# Side-chain changes in a minibinder for the DNA polymerase III chi subunit

The target was the chi subunit of DNA polymerase III from Plasticicumulans acidivorans, part of the bacterial DNA replication machinery. Its modelled binding site spanned helix ends, loops and a short stretch of strand, mixing aromatic and aliphatic side chains with positively charged ones.

Target sequence: MPRIDFYLLDSDGEEARLDTACRLVEKAWKQGLRSYLRADTTAEAQALDTRLWTFRKLSFVPHRLQQSGRDAPVLIGTTAVTDDTHPLLVNLGRALPEDFERYQRIVEIVDPDTERREASRVRYKIYRDRGYTPGTIKLK

Starting minibinder, 66 residues: MSNRPSTDEDYEEAVEILKELWEKVGAFEEEDAEKMREKLRKNVKHLKEVIKLLEKRVKDVEGLLQ

Modelled complex:
């Protein structure tokens, strides 16, 4: 059963959302944990792929777009992994992650955008209805 | 200038270290090497700018102490 945490951003910019995701997968990689970084759209996945090169000057996180068919410690996509090779899910997508119980940990990133916040409330309720007690962490 | 060719060699050494790291996890592609070089060049340029700024601030503080 995954540990589920919602990270609440008070930032007014979309860039903070992407940077937060990049920082989380970098921290996980340094600790030996492989991550699936789930974007809402293909364009956002491509933006995350680029951002992992630029978000921190001394960061060199090995990463790949899932659609390339190649493996990496951080995979970026819009759907899900089909196996247990990436036990951390970092979710930026609106829809409930497919087969979310497969992961060991799920981090939900929520920012002030009205539609994304509403979608996250729906996912939170689904997790609660399925017997999970997600944590909530405010980020400054 | 005498520093430019050795700087290029230092970037290649850093790229080789990063390549070796990425190969250990099965993630290296040759296209990544150019992105590593470009990122390293940008980092060095930025550090040079920061060093200039810090030198100015030290000089300002030294002026206030006299």
């Amino acid at each position: 059963m995954p540990r589920i945490d919602f990270y609440l951003l008070d930032s007014d910019g979309e860039e903070a959302r992407l940077d937060t995701a990049c920082r989380l997968v970098e921290k996980a990689w340094k600790q030996g944990l492989r991550s699936y970084l789930r974007a809402d759209t293909t364009a956002e996945a491509q933006a995350l792929d680029t951002r992992l090169w630029t978000f921190r000057k001394l960061s060199f996180v090995p990463h790949r777009l899932q659609q390339s068919g190649r493996d990496a410690p951080v995979l970026i996509g819009t759907t899900a992994v089909t196996d247990d090779t990436h036990p951390l899910l970092v979710n930026l997508g609106r829809a409930l992650p497919e087969d979310f119980e497969r992961y060991q940990r799920i981090v939900e990133i929520v920012d002030p955008d009205t539609e994304r916040r509403e979608a996250s409330r729906v996912r939170y309720k689904i997790y609660r209805d399925r017997g999970y007690t997600p944590g909530t962490i405010k980020l400054k | 200038m005498s520093n430019r060719p050795s700087t290029d060699e230092d970037y290649e050494e850093a790229v080789e270290i990063l390549k070796e790291l990425w190969e250990k996890v099965g993630a290296f592609e040759e296209e990544d090497a150019e992105k590593m070089r470009e990122k390293l060049r940008k980092n060095v340029k930025h550090l040079k700018e920061v060093i200039k700024l810090l030198e100015k601030r030290v000089k300002d503080v030294e002026g206030l102490l006299q």

All structures and binding outcomes here were predicted by computer, and none was measured. The starting binder, built from three helices, could not be placed on the target with confidence. Each variant was made from, and compared with, the best design up to that point, called the parent sequence.

## L54F

At first pass, L54F seemed to help predicted binding greatly. With phenylalanine at this position in its third helix, the binder settled into a defined pose, with F54 against target F60. An aromatic ring offers a broader, flatter surface than leucine, which may have given the helix a better hold on the target's ring. The variant became the parent sequence.

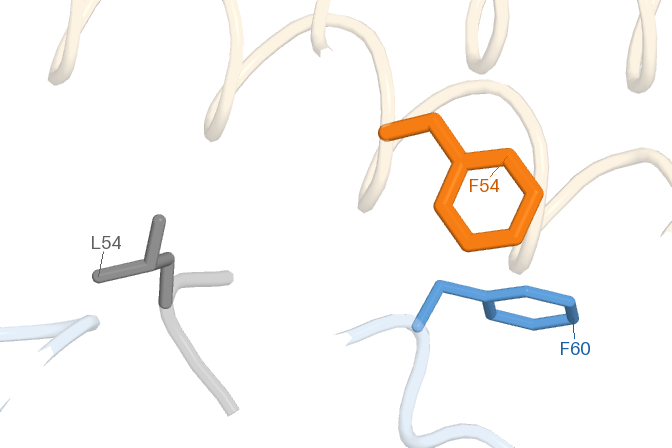
L54F beside target F60, with the old binder laid onto the new pose; the old side chain is gray, the new one orange and target residues blue. In every panel, a dashed line is a polar contact in that particular model; the text counts only contacts that most of the models share.

## L64W

One would have expected the L64W variant to bind far more weakly than the parent sequence. Binder L64, near the end of the third helix, had rested against target Q31, but with tryptophan there the binder had no convincing placement. The bulky indole may not have fitted the way this helix lay at the time. The change was dropped.

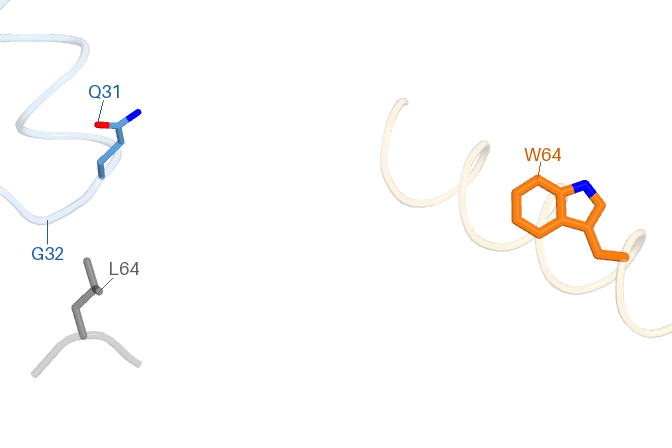
L64W near target Q31 and G32, with the variant laid onto the earlier design's pose.

## L18N+L40M

With L18N+L40M in place, the modelled binder held the target much more loosely. Binder L18 in the first helix and L40 in the second had both touched target F60, and the variant lost any reliable pose. Asparagine brings a polar amide to a greasy contact, while methionine is more flexible than leucine. Either could have loosened the fit around the ring, and neither was kept.

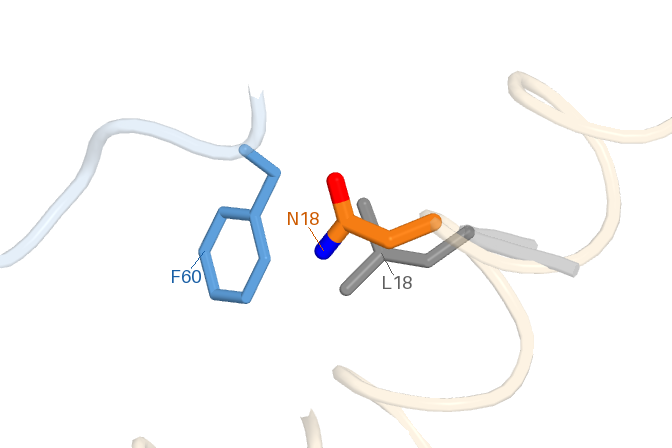
L18N beside target F60.

## L18F+W22R

L18F+W22R was expected to lower affinity sharply. In the parent's first helix, L18 touched target F60, while W22 lay against target W53, F60, V61 and P62 and hydrogen-bonded to the F60 backbone. The variant could not be docked with confidence.

Arginine can donate hydrogen bonds, but it is a poor substitute for tryptophan's broad nonpolar face. Crowding by the binder's new F18 was also possible, so the blame could not be assigned. The parent sequence stayed.

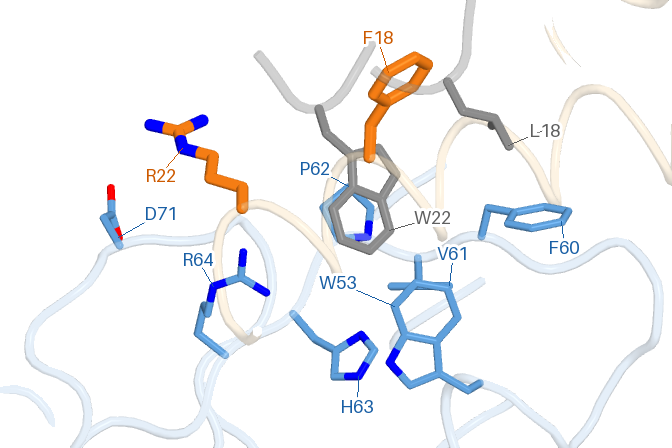
L18F+W22R with target W53, F60, V61, P62, H63, R64 and D71, the variant laid onto the earlier design's pose.

## R57Q

R57Q appeared to hurt predicted binding badly. Binder R57, in the third helix, had sat close to the like charges of target K30 and R56, but it also hydrogen-bonded to the backbone of target L58. Glutamine made no lasting contact. In addition, binder V50 came away from target L58, and binder F54 from target F60.

In this pose, the long arginine may have tethered the helix well enough to outweigh the repulsion. The change was set aside.

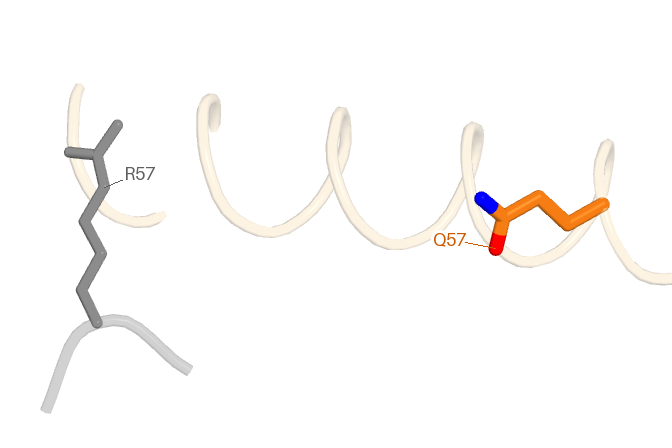
R57Q, with the old binder laid onto the new pose and no target residue close enough to draw.

## L40Y

Compared with the parent sequence, L40Y would have been expected to bind much more weakly. Leucine in the binder's second helix had packed against target F60, and tyrosine left the binder without a dependable pose. A larger, rigid ring tipped with a hydroxyl probably fitted poorly in this nonpolar space. Leucine was retained.

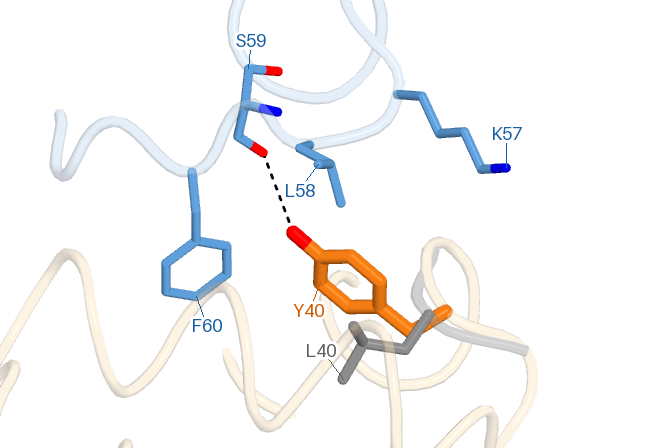
L40Y beside target K57, L58, S59 and F60.

## L47P

Once L47P was introduced, the binder was predicted to bind more tightly. Neither leucine nor proline made a persistent target contact here, so direct contacts did not explain the gain. The position lay near the start of the third helix, where proline's restricted backbone is more easily accommodated than in mid-helix, and it may have adjusted how the helix lay. The parent sequence now carried L47P+L54F.

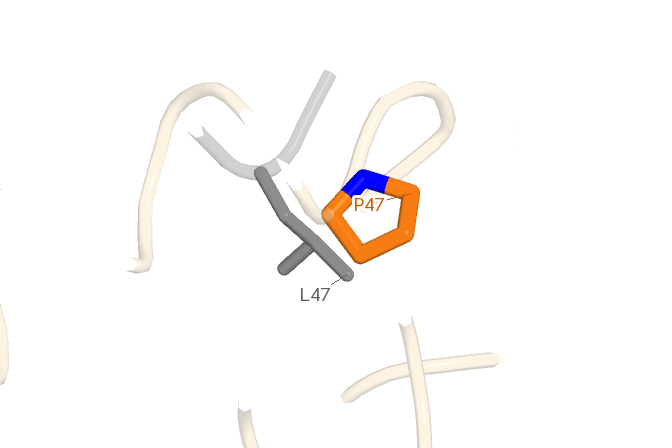
L47P, with no target residue near enough to be shown.

## R57Q+L64W

R57Q+L64W was expected to raise affinity. In the new parent, binder R57 no longer had a stable target contact, and Q57 had none either. Binder L64 touched target G32, whereas W64 spread across target W29, K30, Q31 and G32. Binder V25 and V61 also gained contact with target W29.

Each change had been strongly unfavorable alone, before L47P. Possibly the proline had shifted the helix, making the arginine dispensable and leaving room for an indole across the end of the target's helix. The two changes might also have depended on each other. Both were carried forward.

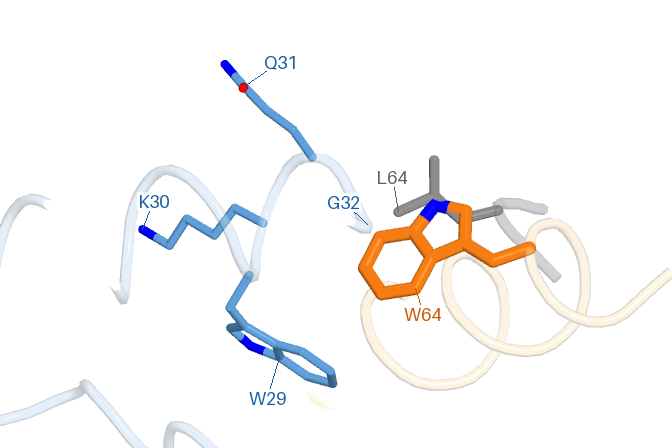
L64W with target W29, K30, Q31 and G32.

## F54V

F54V looked roughly neutral for predicted binding. The shorter valine lost the contact with target F60, as did binder M36, and binder V50 left target L58. In exchange, binder L53 packed against target L58, binder Q57 hydrogen-bonded to that residue's backbone, and binder D60 formed a salt bridge with target K30.

The third helix seemed to have found a compensating arrangement, suggesting that the ring mattered less in this background than at the start. The parent sequence kept F54.

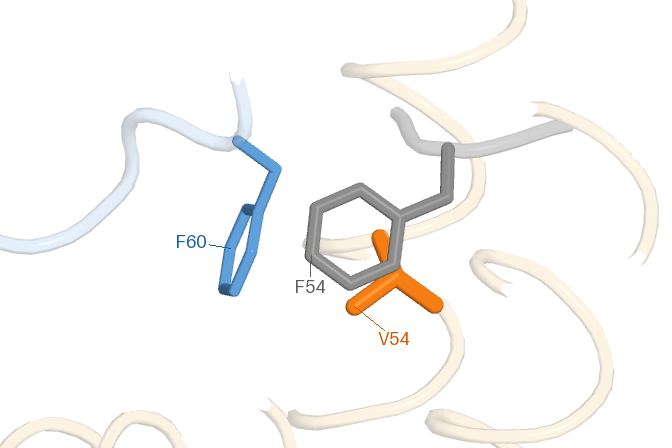
F54V beside target F60.

## E31K+K48R

One would have expected E31K+K48R to bind about as tightly as the parent sequence. These positions, in the binder's second and third helices, had no regular contact with the target before or after. Elsewhere, binder E29 gained a salt bridge to target R64 and binder D32 met target W53, without a clear net benefit. Neither change was kept.

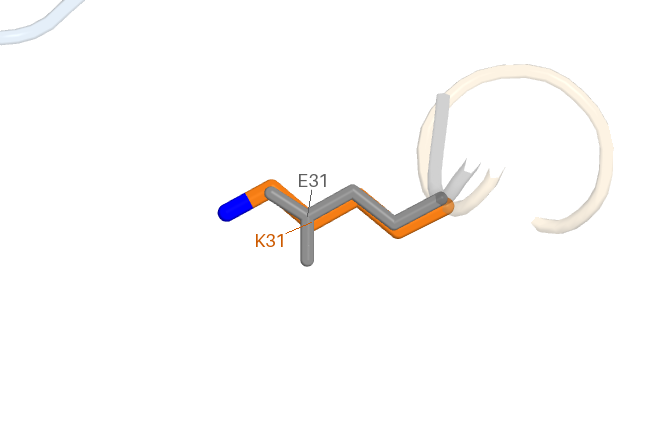
E31K, with no target residue close enough to draw.

## V50L

With V50L, the modelled binder held the target more loosely. Valine in the third helix had packed against target L58, but leucine only grazed it, and binder M36 lost touch with target F60. Leucine branches farther from the backbone than valine, so its shape may have suited this space less well despite the extra nonpolar surface. Valine stayed.

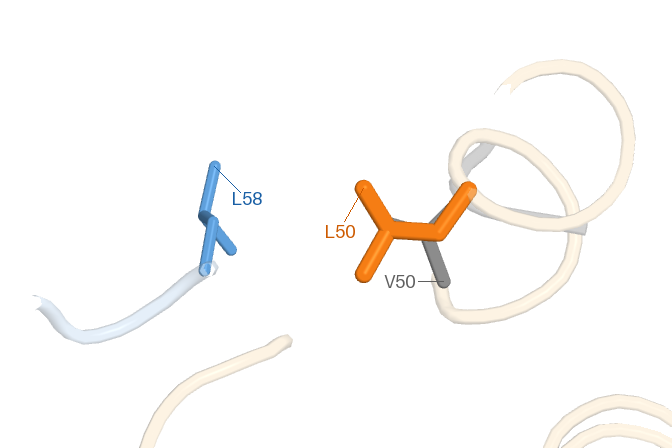
V50L beside target L58.

## L21V

L21V was expected to leave affinity essentially intact. Both side chains, on the binder's first helix, reached target W29, so a smaller hydrophobic residue apparently sufficed. Binder M36 again lost its contact with target F60, which suggested that this loss alone need not be costly. The parent sequence was unchanged.

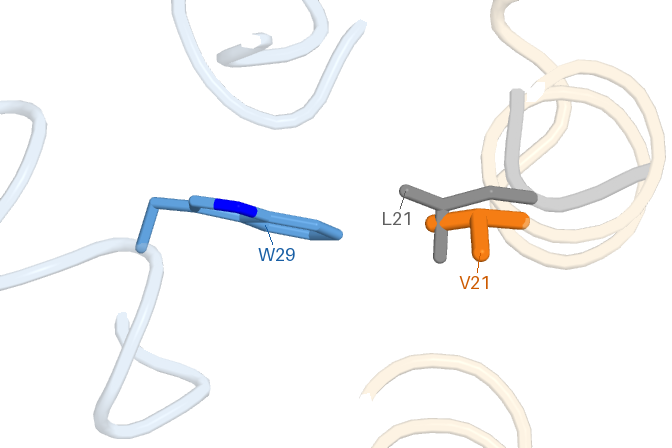
L21V beside target W29.

## E30P+V50A

E30P+V50A seemed to make little difference to predicted binding. Binder position 30, at the start of the second helix, stayed clear of the target. Binder A50 only brushed target L58, but binder V44 moved into contact with it and may have compensated. Shrinking position 50 was thus tolerated in this pairing, where enlarging it alone had not been. The pair was not adopted.

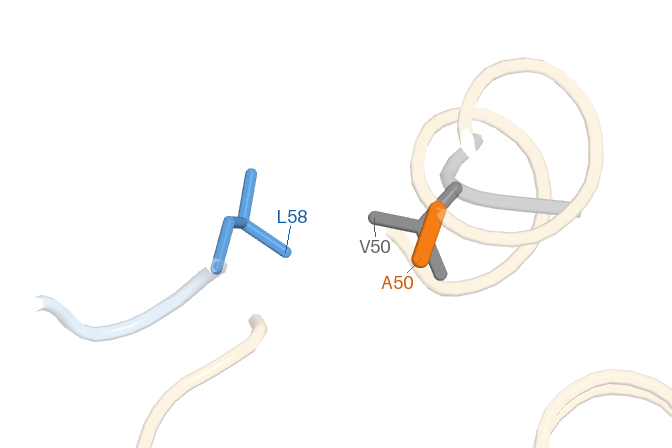
V50A beside target L58.

## E31K+K59E

The E31K+K59E variant would have been expected to match the parent sequence in binding. These opposite charge reversals, in the binder's second and third helices, involved side chains that never steadily engaged the target. The salt bridge from binder E29 to target R64 appeared again, as in the other E31K variant, and again brought no evident advantage. Both changes were left behind.

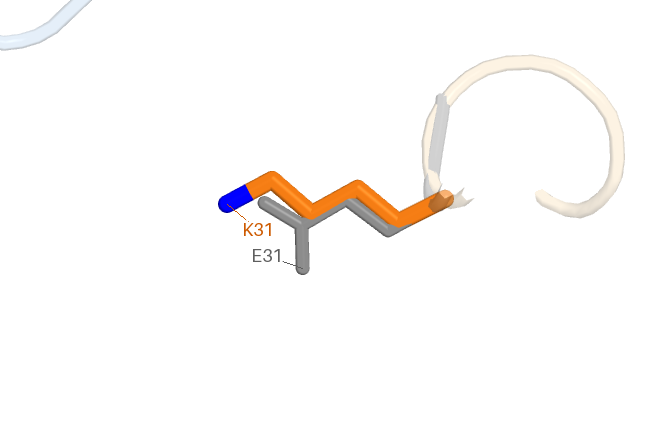
E31K, with no target residue within drawing distance.

## K39E

Once K39E was made, the binder was predicted to bind more loosely. Binder K39, in the second helix, had hydrogen-bonded to the backbone of target W53, R56 and S59 while lying against target W53, K57 and F60. Glutamate kept only the F60 contact. Binder W22 also lost its packing against target F60, although binder V44 gained contact with target L58.

Lysine's ammonium group can donate hydrogen bonds to backbone carbonyls, which a carboxylate cannot. That probably explained why a negative charge did poorly even near the target's basic R56 and K57. Lysine was retained.

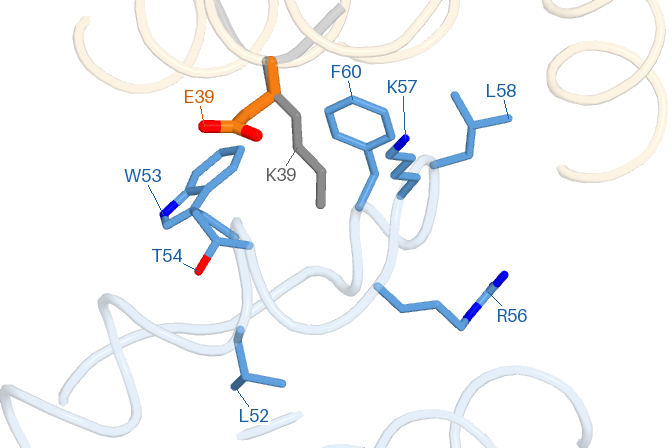
K39E among target L52, W53, T54, R56, K57, L58 and F60.

## W64R

W64R was expected to leave affinity about where it was. Tryptophan had covered target W29 through G32, whereas arginine touched only G32. The contacts did not explain why so little changed, and the result cautioned against crediting tryptophan alone for the gain from R57Q+L64W. The parent sequence kept W64.

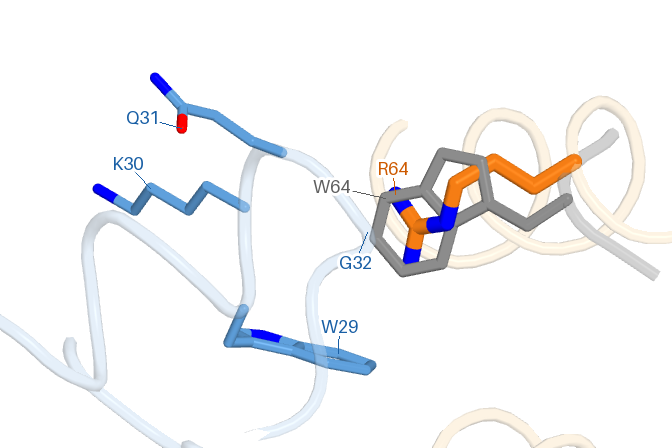
W64R with target W29, K30, Q31 and G32.

## E30P+V44A

E30P+V44A appeared neutral for computed binding. Binder position 30 again made no sustained contact, and position 44, in a binder loop, merely skimmed target L58 as either valine or alanine. Binder D32 gained contact with target W53, while binder M36 lost target F60. Both altered positions seemed peripheral, and neither change was carried forward.

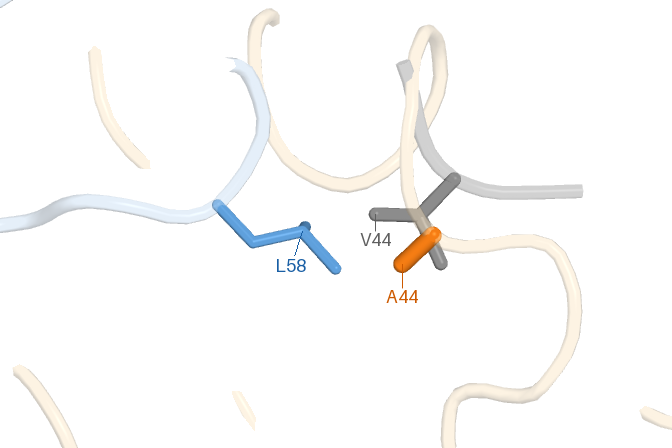
V44A beside target L58.

## L40F

One would have expected L40F to bind far more weakly than the parent sequence. Phenylalanine still touched target F60, while binder M36 no longer did. Neutral variants had lost that same contact, so it hardly accounted for so large a drop. Together with L40Y, the result suggested that an aromatic ring was the wrong shape for this spot on the second helix. Leucine stayed.

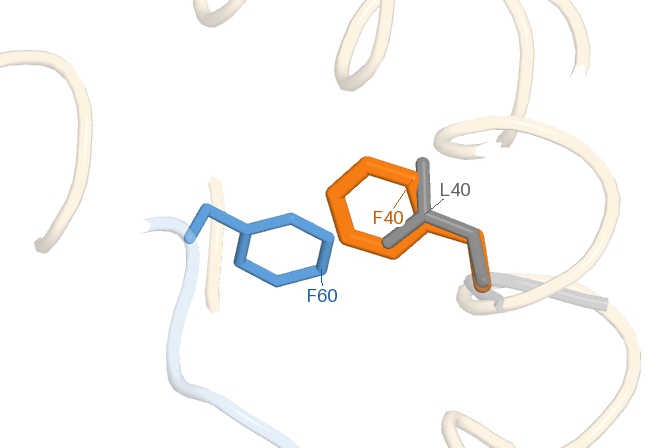
L40F beside target F60.

## D32V

With D32V, the modelled binder bound much as before. Aspartate in the second helix had formed a salt bridge with target R64, and valine instead leaned on target W53. Binder L21, W22 and A27 gained packing against target P62, H63 and R64, respectively, while binder W22, V25 and E29 lost packing against target F60, W29 and R64. The gains and losses seemed to balance, and the change was not kept.

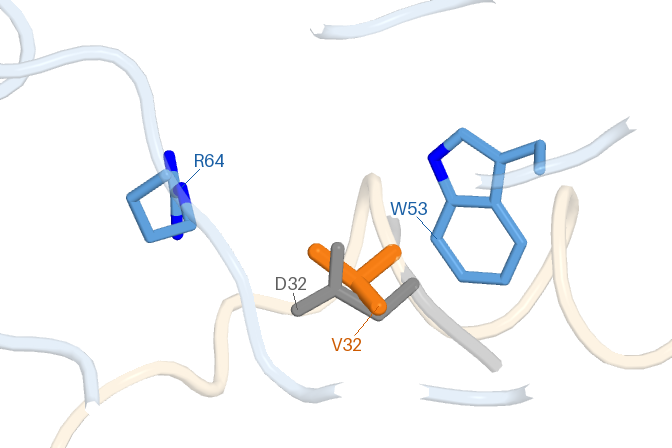
D32V with target W53 and R64.

## L47P+L54F+R57Q+L64W

The best design overall carried L47P+L54F+R57Q+L64W. It had a confidently modelled interface and was predicted to bind far better than the starting binder.

Final sequence: MSNRPSTDEDYEEAVEILKELWEKVGAFEEEDAEKMREKLRKNVKHPKEVIKLFEKQVKDVEGWLQ

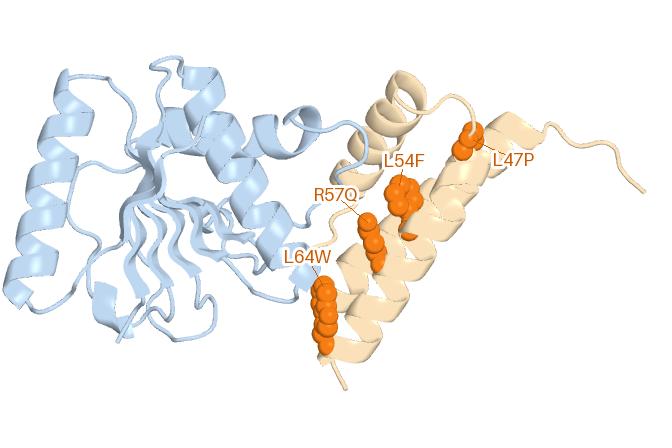
The whole final complex, with the target pale blue, the binder pale orange and side chains that differ from the start as orange spheres.

## What this target wanted from a binder

The predictions favored a closely fitted nonpolar cradle around target F60, formed by binder L18, W22, M36, L40 and F54. Leucine was preferred to aromatic rings at position 40. L18 and W22 looked worth preserving, although they were only changed in paired variants. Phenylalanine at 54 helped establish the pose, but valine served about as well later on.

They also favored lysine at binder position 39, donating hydrogen bonds to the target's backbone, and a compact side chain at 50 beside target L58. A second patch, around target W29, was covered by binder L21, V25, V61 and W64, and was more forgiving, accepting valine at 21 or arginine at 64. Binder E29 and D32 paired with target R70 and R64, though the D32 salt bridge could be traded for nonpolar contact.

Away from direct contact, the predictions favored proline at binder position 47. Glutamine at 57 and tryptophan at 64 helped together in that background, but each hurt alone without it. The other changes to avoid were aromatic bulk at 40, glutamate at 39, leucine at 50, and combinations that put polar side chains into the cradle around target F60.